The target was a DUF2787 family protein from Gammaproteobacteria.

Target sequence: MKLLLNPTPFKLSPKFIIHLQQAIGNEEFDCEASSITLNFRDSSYSSEAGGYHPVEILLCKSGNQDKWSISYITDFAYYGFPYAELVKELDFDIEHFIFTTPYSKPMHINHESVKDMFNLWQRNFLTYLEFDAYDQVEVSAS

Starting minibinder sequence: MEKPPLTDKSAAKMSEEEILELAEAYAKLIEVQAEETGDEEEGREQMETLVEVMEFRLRVAREAKQ

Predicted complex (target, then binder):
Amino acid sequence: MKLLLNPTPFKLSPKFIIHLQQAIGNEEFDCEASSITLNFRDSSYSSEAGGYHPVEILLCKSGNQDKWSISYITDFAYYGFPYAELVKELDFDIEHFIFTTPYSKPMHINHESVKDMFNLWQRNFLTYLEFDAYDQVEVSAS
Amino acid sequence: MEKPPLTDKSAAKMSEEEILELAEAYAKLIEVQAEETGDEEEGREQMETLVEVMEFRLRVAREAKQ
């Protein structure tokens, strides 16, 4: 399947798009599917050992068009004592134009500082993908 | 949000440069938000929380590379 994306307020690297397509291209998808969820995981990641943060990306198709829109990109981290919980550390909710993180109140994704954070996150995410940091890549459609 | 815990060792896979770049990006978010809202006390509290978490991450990263 060739992945065609609607525009986003963020500057997407060509490498980012290629990696998403490669992850999806290893799966058979029903032409009736209206959402694709990608989960990138380091199975050794824990609050005790550390590791690479899980990433979830949701793609949604609007109507009968062949283009997909990125609904959200979320990066998770363990928080909490004595029992750590996996919580959203960076949440780029593109569908609703909201960025959230534990360190500040929600911000609109059009803020220059949010775009700068996305660019930093994307650069790091692509670096980790190239080093095969995620030993589990799960793709599901519905 | 509650103050983040200092037990997460996720930084063991990050370089010090990556941690500092992330800290700078978060600090910019806090500064912009404090300017827009005028809430200097909340901005200071958010910055203190950020510093504690990032100092912990730096310590973890340094120990992982010894």
């Amino acid at each position: 399947m060739k992945l065609l994306l609607n525009p986003t307020p963020f500057k997407l690297s060509p490498k980012f798009i290629i990696h998403l397509q490669q992850a999806i291209g290893n799966e058979e998808f029903d032409c009736e599917a209206s959402s694709i969820t990608l989960n990138f995981r380091d199975s050794s990641y824990s609050s005790e050992a550390g590791g690479y943060h899980p990433v979830e990306i949701l793609l949604c198709k609007s109507g009968n068009q062949d283009k997909w829109s990125i609904s959200y990109i979320t990066d998770f981290a363990y928080y909490g004592f004595p029992y750590a919980e996996l919580v959203k550390e960076l949440d780029f909710d593109i569908e609703h134009f909201i960025f959230t993180t534990p360190y500040s109140k929600p911000m609109h994704i059009n803020h220059e500082s949010v775009k700068d954070m996305f660019n930093l996150w994307q650069r790091n995410f692509l670096t980790y993908l190239e080093f095969d940091a995620y030993d589990q890549v799960e793709v599901s459609a519905s | 949000m509650e103050k983040p815990p200092l037990t997460d060792k996720s930084a063991a896979k990050m370089s010090e440069e990556e941690i500092l770049e992330l800290a700078e990006a978060y600090a910019k978010l806090i500064e912009v938000q404090a300017e827009e809202t005028g809430d200097e006390e909340e901005g200071r509290e958010q910055m203190e929380t950020l510093v504690e978490v990032m100092e912990f991450r730096l310590r973890v990263a340094r120990e992982a590379k010894q």

All structures and binding effects described here were predicted computationally rather than measured.

The first variant combined E21I and E36K in binder helix 2, where Glu21 lay against target Leu120 and formed a salt bridge with Arg123, and Glu36 hydrogen-bonded to target His111. It was predicted to bind far more weakly than the starting design, which remained the parent sequence. Ile21 still met Leu120 and Lys36 still bonded to His111, but the salt bridge was gone. Lost charge pairing was a plausible cause, although neither substitution was tested alone.

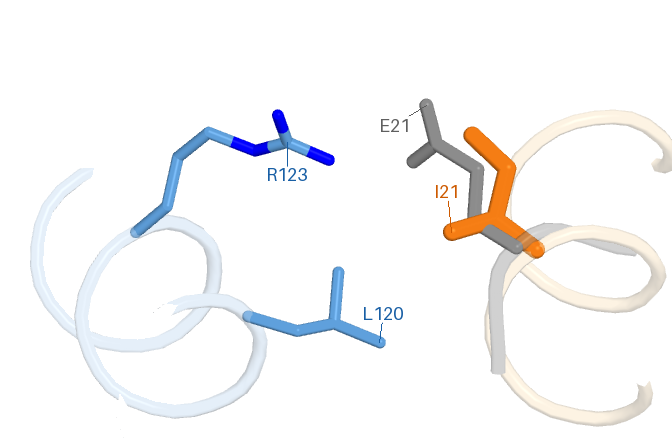
E21I beside target Leu120 and Arg123, with the old side chain in gray, the new one in orange and target residues in blue. These views use one predicted model apiece and draw its polar contacts as dashes; the text counts only contacts that most of the models share.

T7N and I30L replaced Thr7, which bonded to the target's Gly80 backbone and touched Phe81, and Ile30, which rested on target Tyr103. The predicted verdict was an equivalent binder, and the parent sequence was kept. Asn7 only grazed target Ser47 and Gly80, while Leu30 met target Ser104, suggesting that the original contacts were dispensable or compensated.

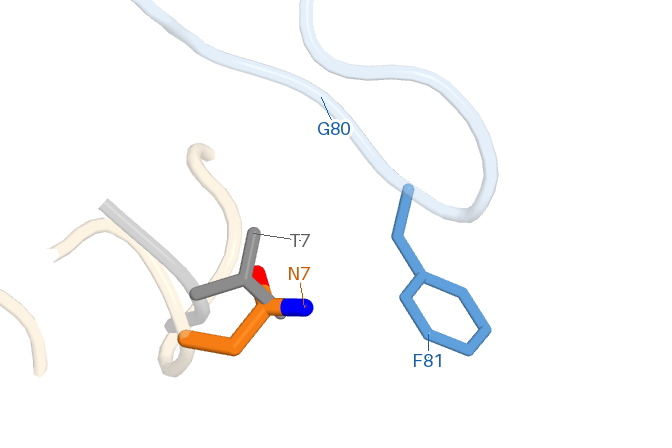
T7N beside target Gly80 and Phe81.

A25G and L29A altered helix 2, where Ala25 contacted target Met117 and Leu29 sat among target Phe99, Met107, Ser113 and Val114. Following these substitutions, the modelled complex was less stable, and they were dropped. Gly25 scarcely reached Met117, and Ala29 kept only a marginal contact with Met107. The smaller residues probably left this largely nonpolar surface underfilled, and glycine may also have loosened the helix.

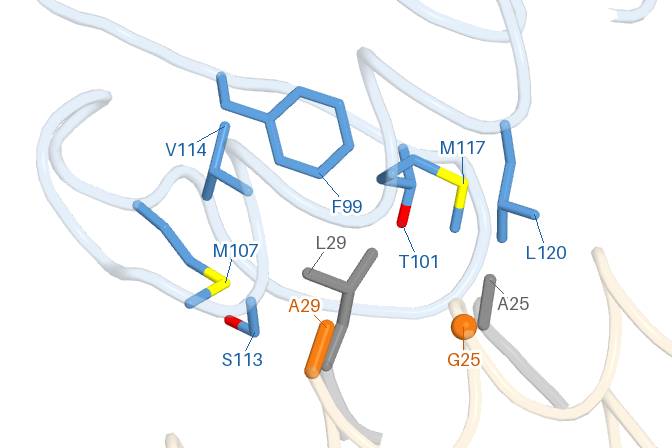
L29A and A25G with target Phe99, Met107, Ser113, Val114 and Met117.

T7I and A12T changed Thr7, the partner of target Gly80 and Phe81, and Ala12, a loop residue without a steady target contact. With both introduced, predicted binding improved, and this variant became the parent sequence. Ile7 made no lasting contact, whereas Thr12 took over from binder Ser10 against target His53. Binder Lys13 gained a backbone-to-backbone hydrogen bond with target Gly51, and binder Glu18 a hydrogen bond to target Tyr128. Better seating of the loop may have accounted for the gain.

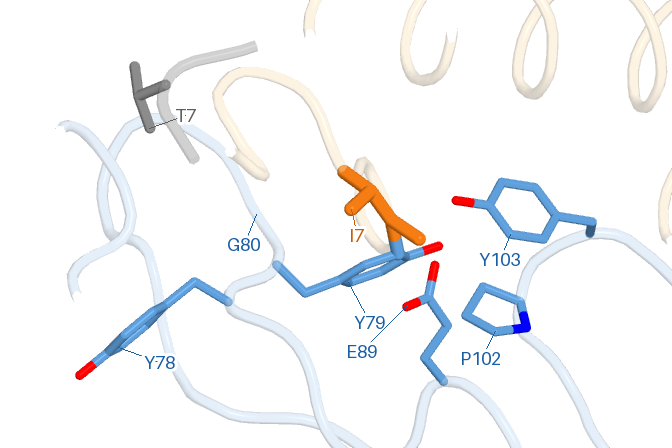
T7I, with the old binder laid onto the new pose, and target Tyr78, Tyr79, Gly80, Glu89, Pro102 and Tyr103.

The next variant carried Q33N and V53L. Gln33 had touched target Ser104 and Lys105, bonding to the latter's backbone, and Val53 had touched target Tyr103. The variant was the weaker binder in the prediction and was set aside. Asn33 still contacted Lys105 but was apparently too short to make the hydrogen bond. Leu53 stayed on Tyr103 while binder Leu50 and Met54 lost it, possibly through crowding.

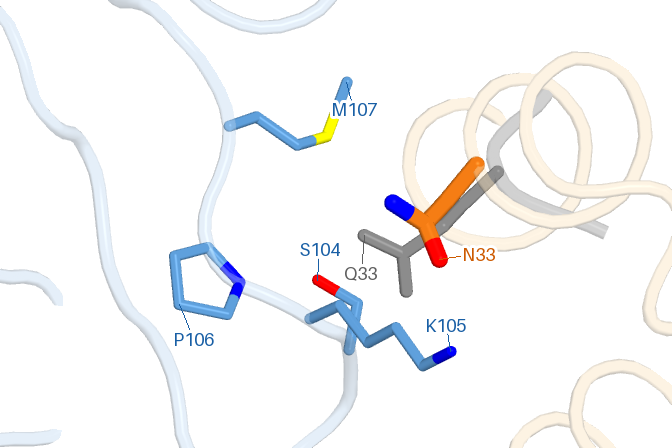
Q33N beside target Ser104, Lys105, Pro106 and Met107.

M14G and A25L replaced Met14, a loop residue that brushed target Tyr128, and Ala25, which lay on target Met117. The computed result was an impaired binder, so the parent sequence stood. Gly14 had no steady contact, and Leu25 spread over target Asp116, Met117 and Leu120. The binder shifted, however, and its Lys13 lost target Gly51 and Tyr52. Either a more flexible loop or the branched leucine could have displaced it.

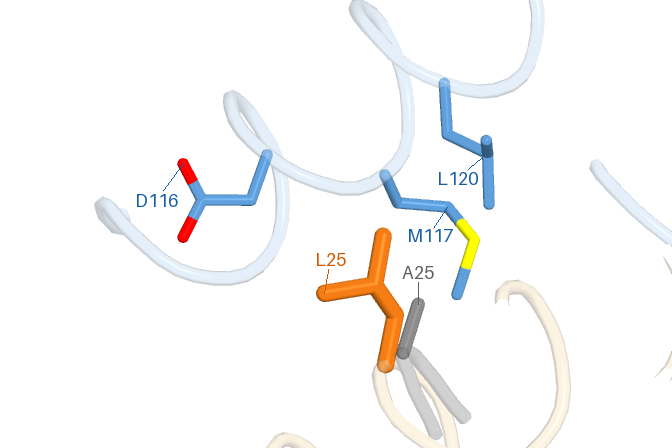
A25L beside target Asp116, Met117 and Leu120.

P5R and K9H lay in helix 1, where Pro5 rested on target Tyr79 and Lys9 lightly touched target Ser47 and Glu48. After the change, the modelled complex was about equally stable, and the parent sequence was retained. Arg5 only skimmed target Phe81, and His9 was similarly loose against target Ser47, Tyr78 and Gly80. These positions appeared fairly tolerant.

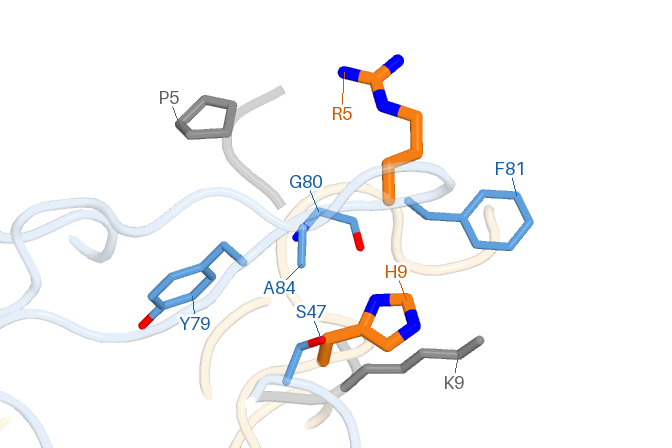
K9H and P5R with target Ser47, Tyr79, Gly80, Phe81 and Ala84.

T12V and L29F changed Thr12, on target His53, and Leu29, among target Phe99, Met107, Ser113 and Val114. Introducing them weakened predicted binding greatly, and neither was kept. Phe29 added target Met117 to those contacts, but the binder moved, Val12 met target Tyr52 instead of His53, and binder Lys13 lost its backbone bond to target Gly51. The ring may have been too large for its site, and the loop may have needed the threonine hydroxyl.

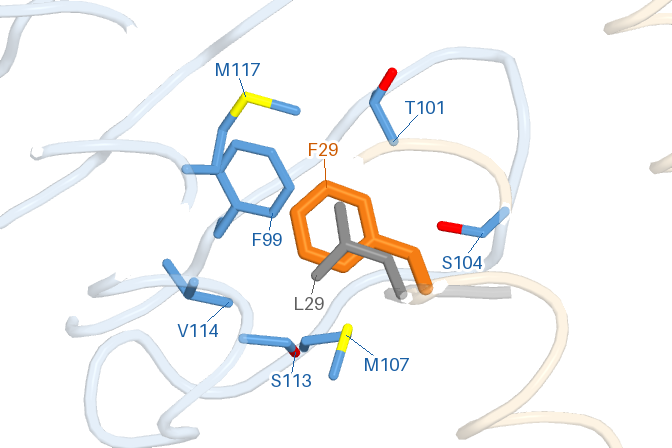
L29F among target Phe99, Met107, Ser113, Val114 and Met117.

L22Q and L29I replaced Leu22, then against target Leu120, and Leu29, in the target site around Phe99 and Met107. This variant was predicted to be the stronger binder and became the parent sequence. Gln22 made only glancing contacts with target Leu90, Met117 and Leu120. Ile29 kept target Phe99, Met107 and Ser113 and exchanged Val114 for Met117, while binder Tyr26 regained a hydrogen bond to target Glu89 and contact with Thr101. Isoleucine perhaps fitted better at the same volume, though its effect was not separated from that of Gln22.

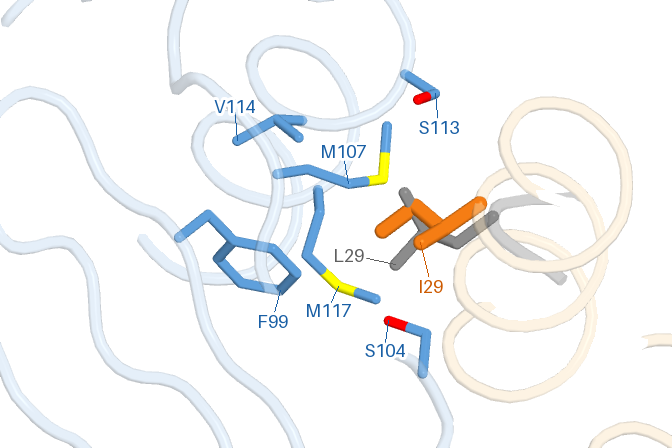
L29I among target Phe99, Met107, Ser113, Val114 and Met117.

L6W and R57V altered Leu6, which contacted target Tyr79 and Phe81, and Arg57 in helix 3, which formed a salt bridge with target Glu89. The prediction was a severely impaired binder, and the variant was discarded. Trp6 retained only Tyr79, and Val57 had no steady target contact. Depriving Glu89 of its positive partner was a likely cost, possibly compounded by a poor fit of the tryptophan.

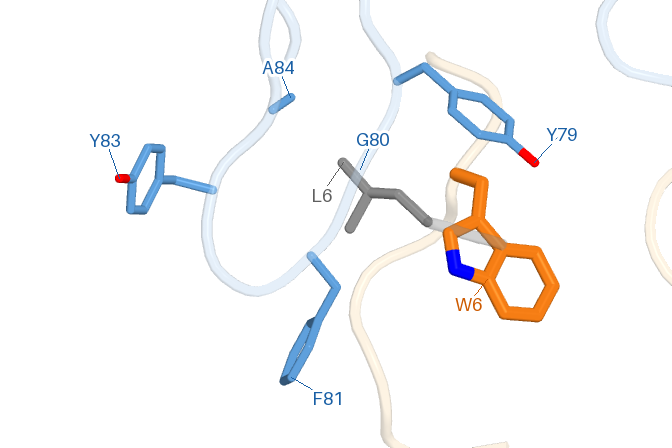
L6W beside target Tyr79, Gly80, Phe81, Tyr83 and Ala84.

A25K and Y26F changed neighbours in helix 2. Ala25 touched target Met117, while Tyr26 bonded to target Glu89 and lay among Leu90, Thr101, Tyr103 and Met117. Following these substitutions, the modelled complex was more stable, and both entered the parent sequence. Phe26 preserved the ring contacts without the hydrogen bond, Lys25 lay along target Asp116 and Met117, and binder Gln33 gained a bond to the target's Pro106 backbone. The hydroxyl thus seemed unnecessary, and lysine may have supplied both packing and a favorable charge near Asp116, although no salt bridge was seen.

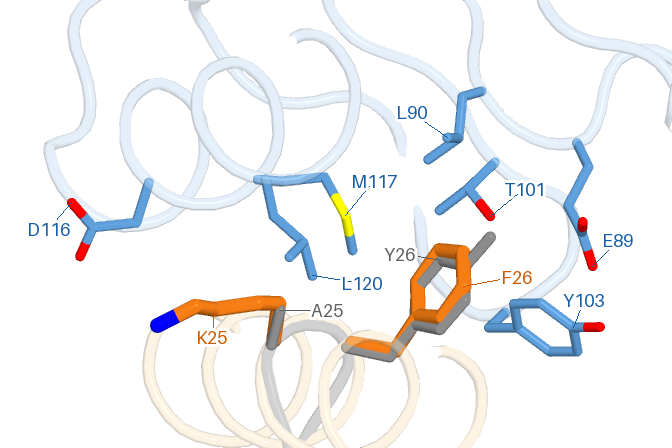
Y26F and A25K with target Glu89, Leu90, Thr101, Tyr103, Asp116 and Met117.

Q22Y and V53F replaced Gln22, now on target Met117, and Val53, against target Tyr79 and Tyr103. When they were introduced, predicted binding weakened, so they were not retained. Tyr22 added target Leu120 and Trp121, and Phe53 added target Gly80 and Phe81. However, the binder was repositioned, and its Ala11 and Thr12 lost hydrogen bonds to target Ser47 and His53, respectively. The larger rings probably gained their contacts at the loop's expense.

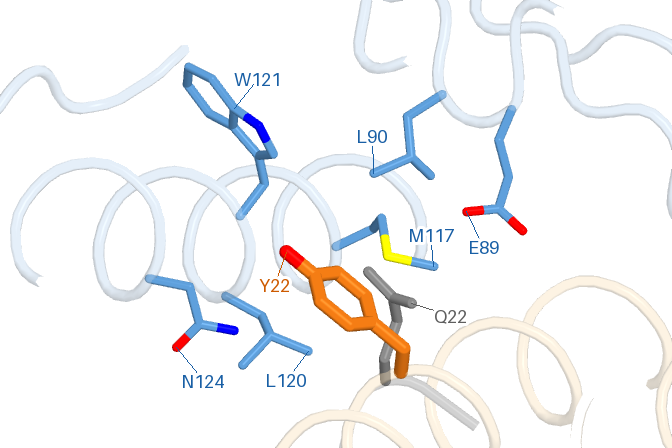
Q22Y beside target Met117, Leu120 and Trp121.

Q22E and I29V changed Gln22, on target Met117, and Ile29, among target Phe99, Met107, Ser113 and Met117. The variant was computed to be the weaker binder, leaving the parent sequence in place. Glu22 brought a negative charge close to target Glu89, and Val29 no longer reached Met117. Repulsion, reduced packing or both could have explained the loss.

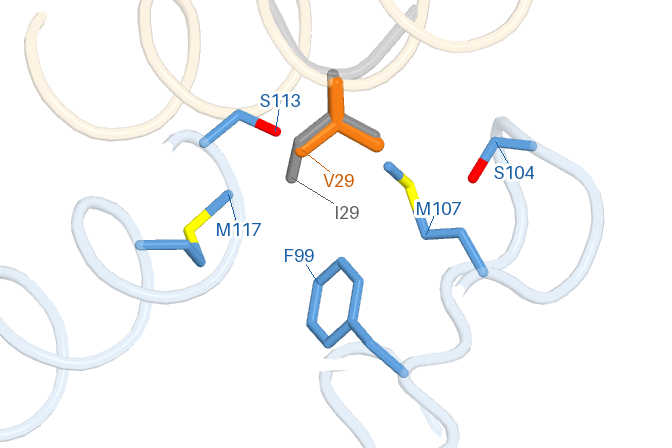
I29V among target Phe99, Ser104, Met107, Ser113 and Met117.

T12P and F26Q replaced Thr12, by now hydrogen-bonded to target His53, and Phe26, which contacted target Glu89, Leu90, Thr101, Tyr103 and Met117. The predicted verdict was an impaired binder, which was not carried forward. The Pro12 backbone bonded to target Tyr52, but the loop lost its bonds to target Ser47, Gly51 and His53. Gln26 bonded to Thr101 while giving up Glu89 and Leu90. The new polar contacts apparently could not replace the ring's packing and the earlier loop pairing.

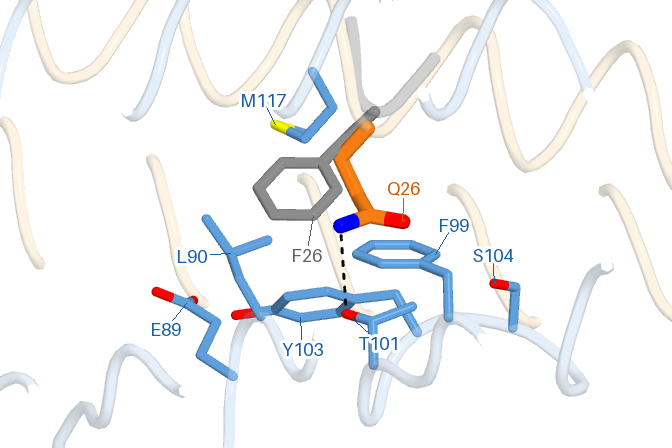
F26Q among target Glu89, Leu90, Thr101, Tyr103 and Met117.

K25F and E36Y altered Lys25, along target Asp116 and Met117, and Glu36, which only grazed target His111. The resulting complex was predicted to be far less stable, and the parent sequence was kept. Phe25 additionally reached target Leu120, Tyr36 had no steady partner, and binder Ile29 lost target Ser113 and Met117. A bulky nonpolar residue at position 25 may have disturbed nearby packing, though a cost from E36Y could not be excluded.

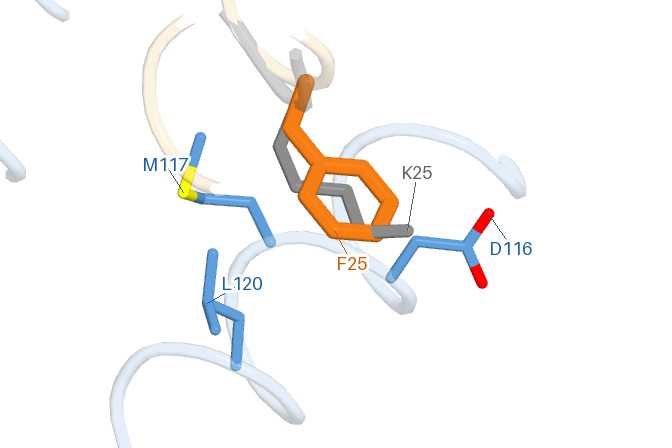
K25F beside target Asp116, Met117 and Leu120.

E18G and F26Y changed Glu18, which touched target Asn124 and bonded to Tyr128, and Phe26, in the target site around Leu90 and Tyr103. With these introduced, predicted binding weakened sharply, and the variant was dropped. Gly18 made no steady contact, whereas Tyr26 kept the ring contacts and bonded to target Glu89. Because earlier parent sequences had accommodated Tyr26, the lost Glu18 contacts and a helix-weakening glycine seemed the likelier causes, although E18G was not tested alone.

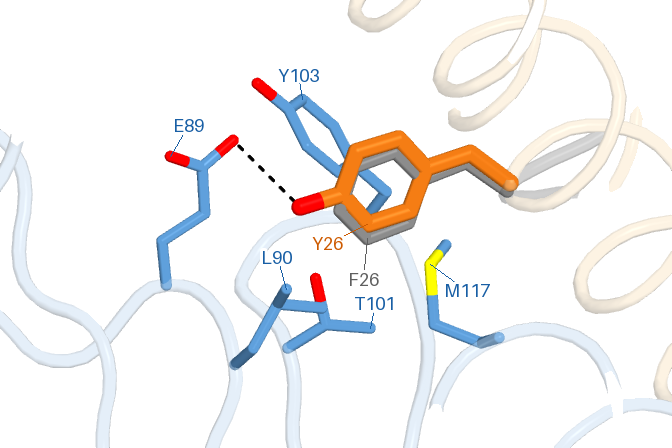
F26Y among target Glu89, Leu90, Thr101, Tyr103 and Met117.

The best design overall carried T7I, A12T, L22Q, A25K, Y26F and L29I. It was predicted to bind far better than the starting design, and its interface was modelled with confidence.

Final sequence: MEKPPLIDKSATKMSEEEILEQAEKFAKIIEVQAEETGDEEEGREQMETLVEVMEFRLRVAREAKQ

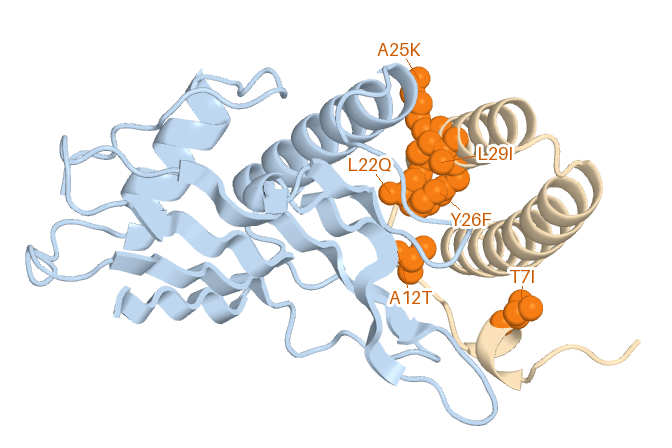
The whole final complex, with the target in pale blue, the binder in pale orange and side chains that differ from the start as orange spheres.

Because substitutions came in pairs, the preferences of individual positions remained inferences. The predictions favored a closely fitted nonpolar centre on binder helix 2, with phenylalanine at 26 against target Leu90, Tyr103 and Met117, and isoleucine at 29 against target Phe99, Met107 and Met117. Around it, they favored neutral glutamine at 22, lysine at 25 near target Asp116, and glutamine at 33, long enough to bond to the target backbone. In the binder loop, they favored threonine at 12 against target His53, with the flanking backbone paired to target Ser47 and Gly51. They also supported keeping binder Glu18, Glu21 and Arg57 opposite target Tyr128, Arg123 and Glu89, respectively, and a compact valine at 53 against target Tyr103.

The predictions disfavored variants that removed those polar partners, shrank or enlarged residue 29, replaced the ring at 26 with a polar chain, placed an acid near target Glu89, or introduced glycine at 14, 18 or 25. They also disfavored bulky nonpolar or aromatic residues at 22, 25 and 53, where any added local contact came with losses elsewhere in the interface.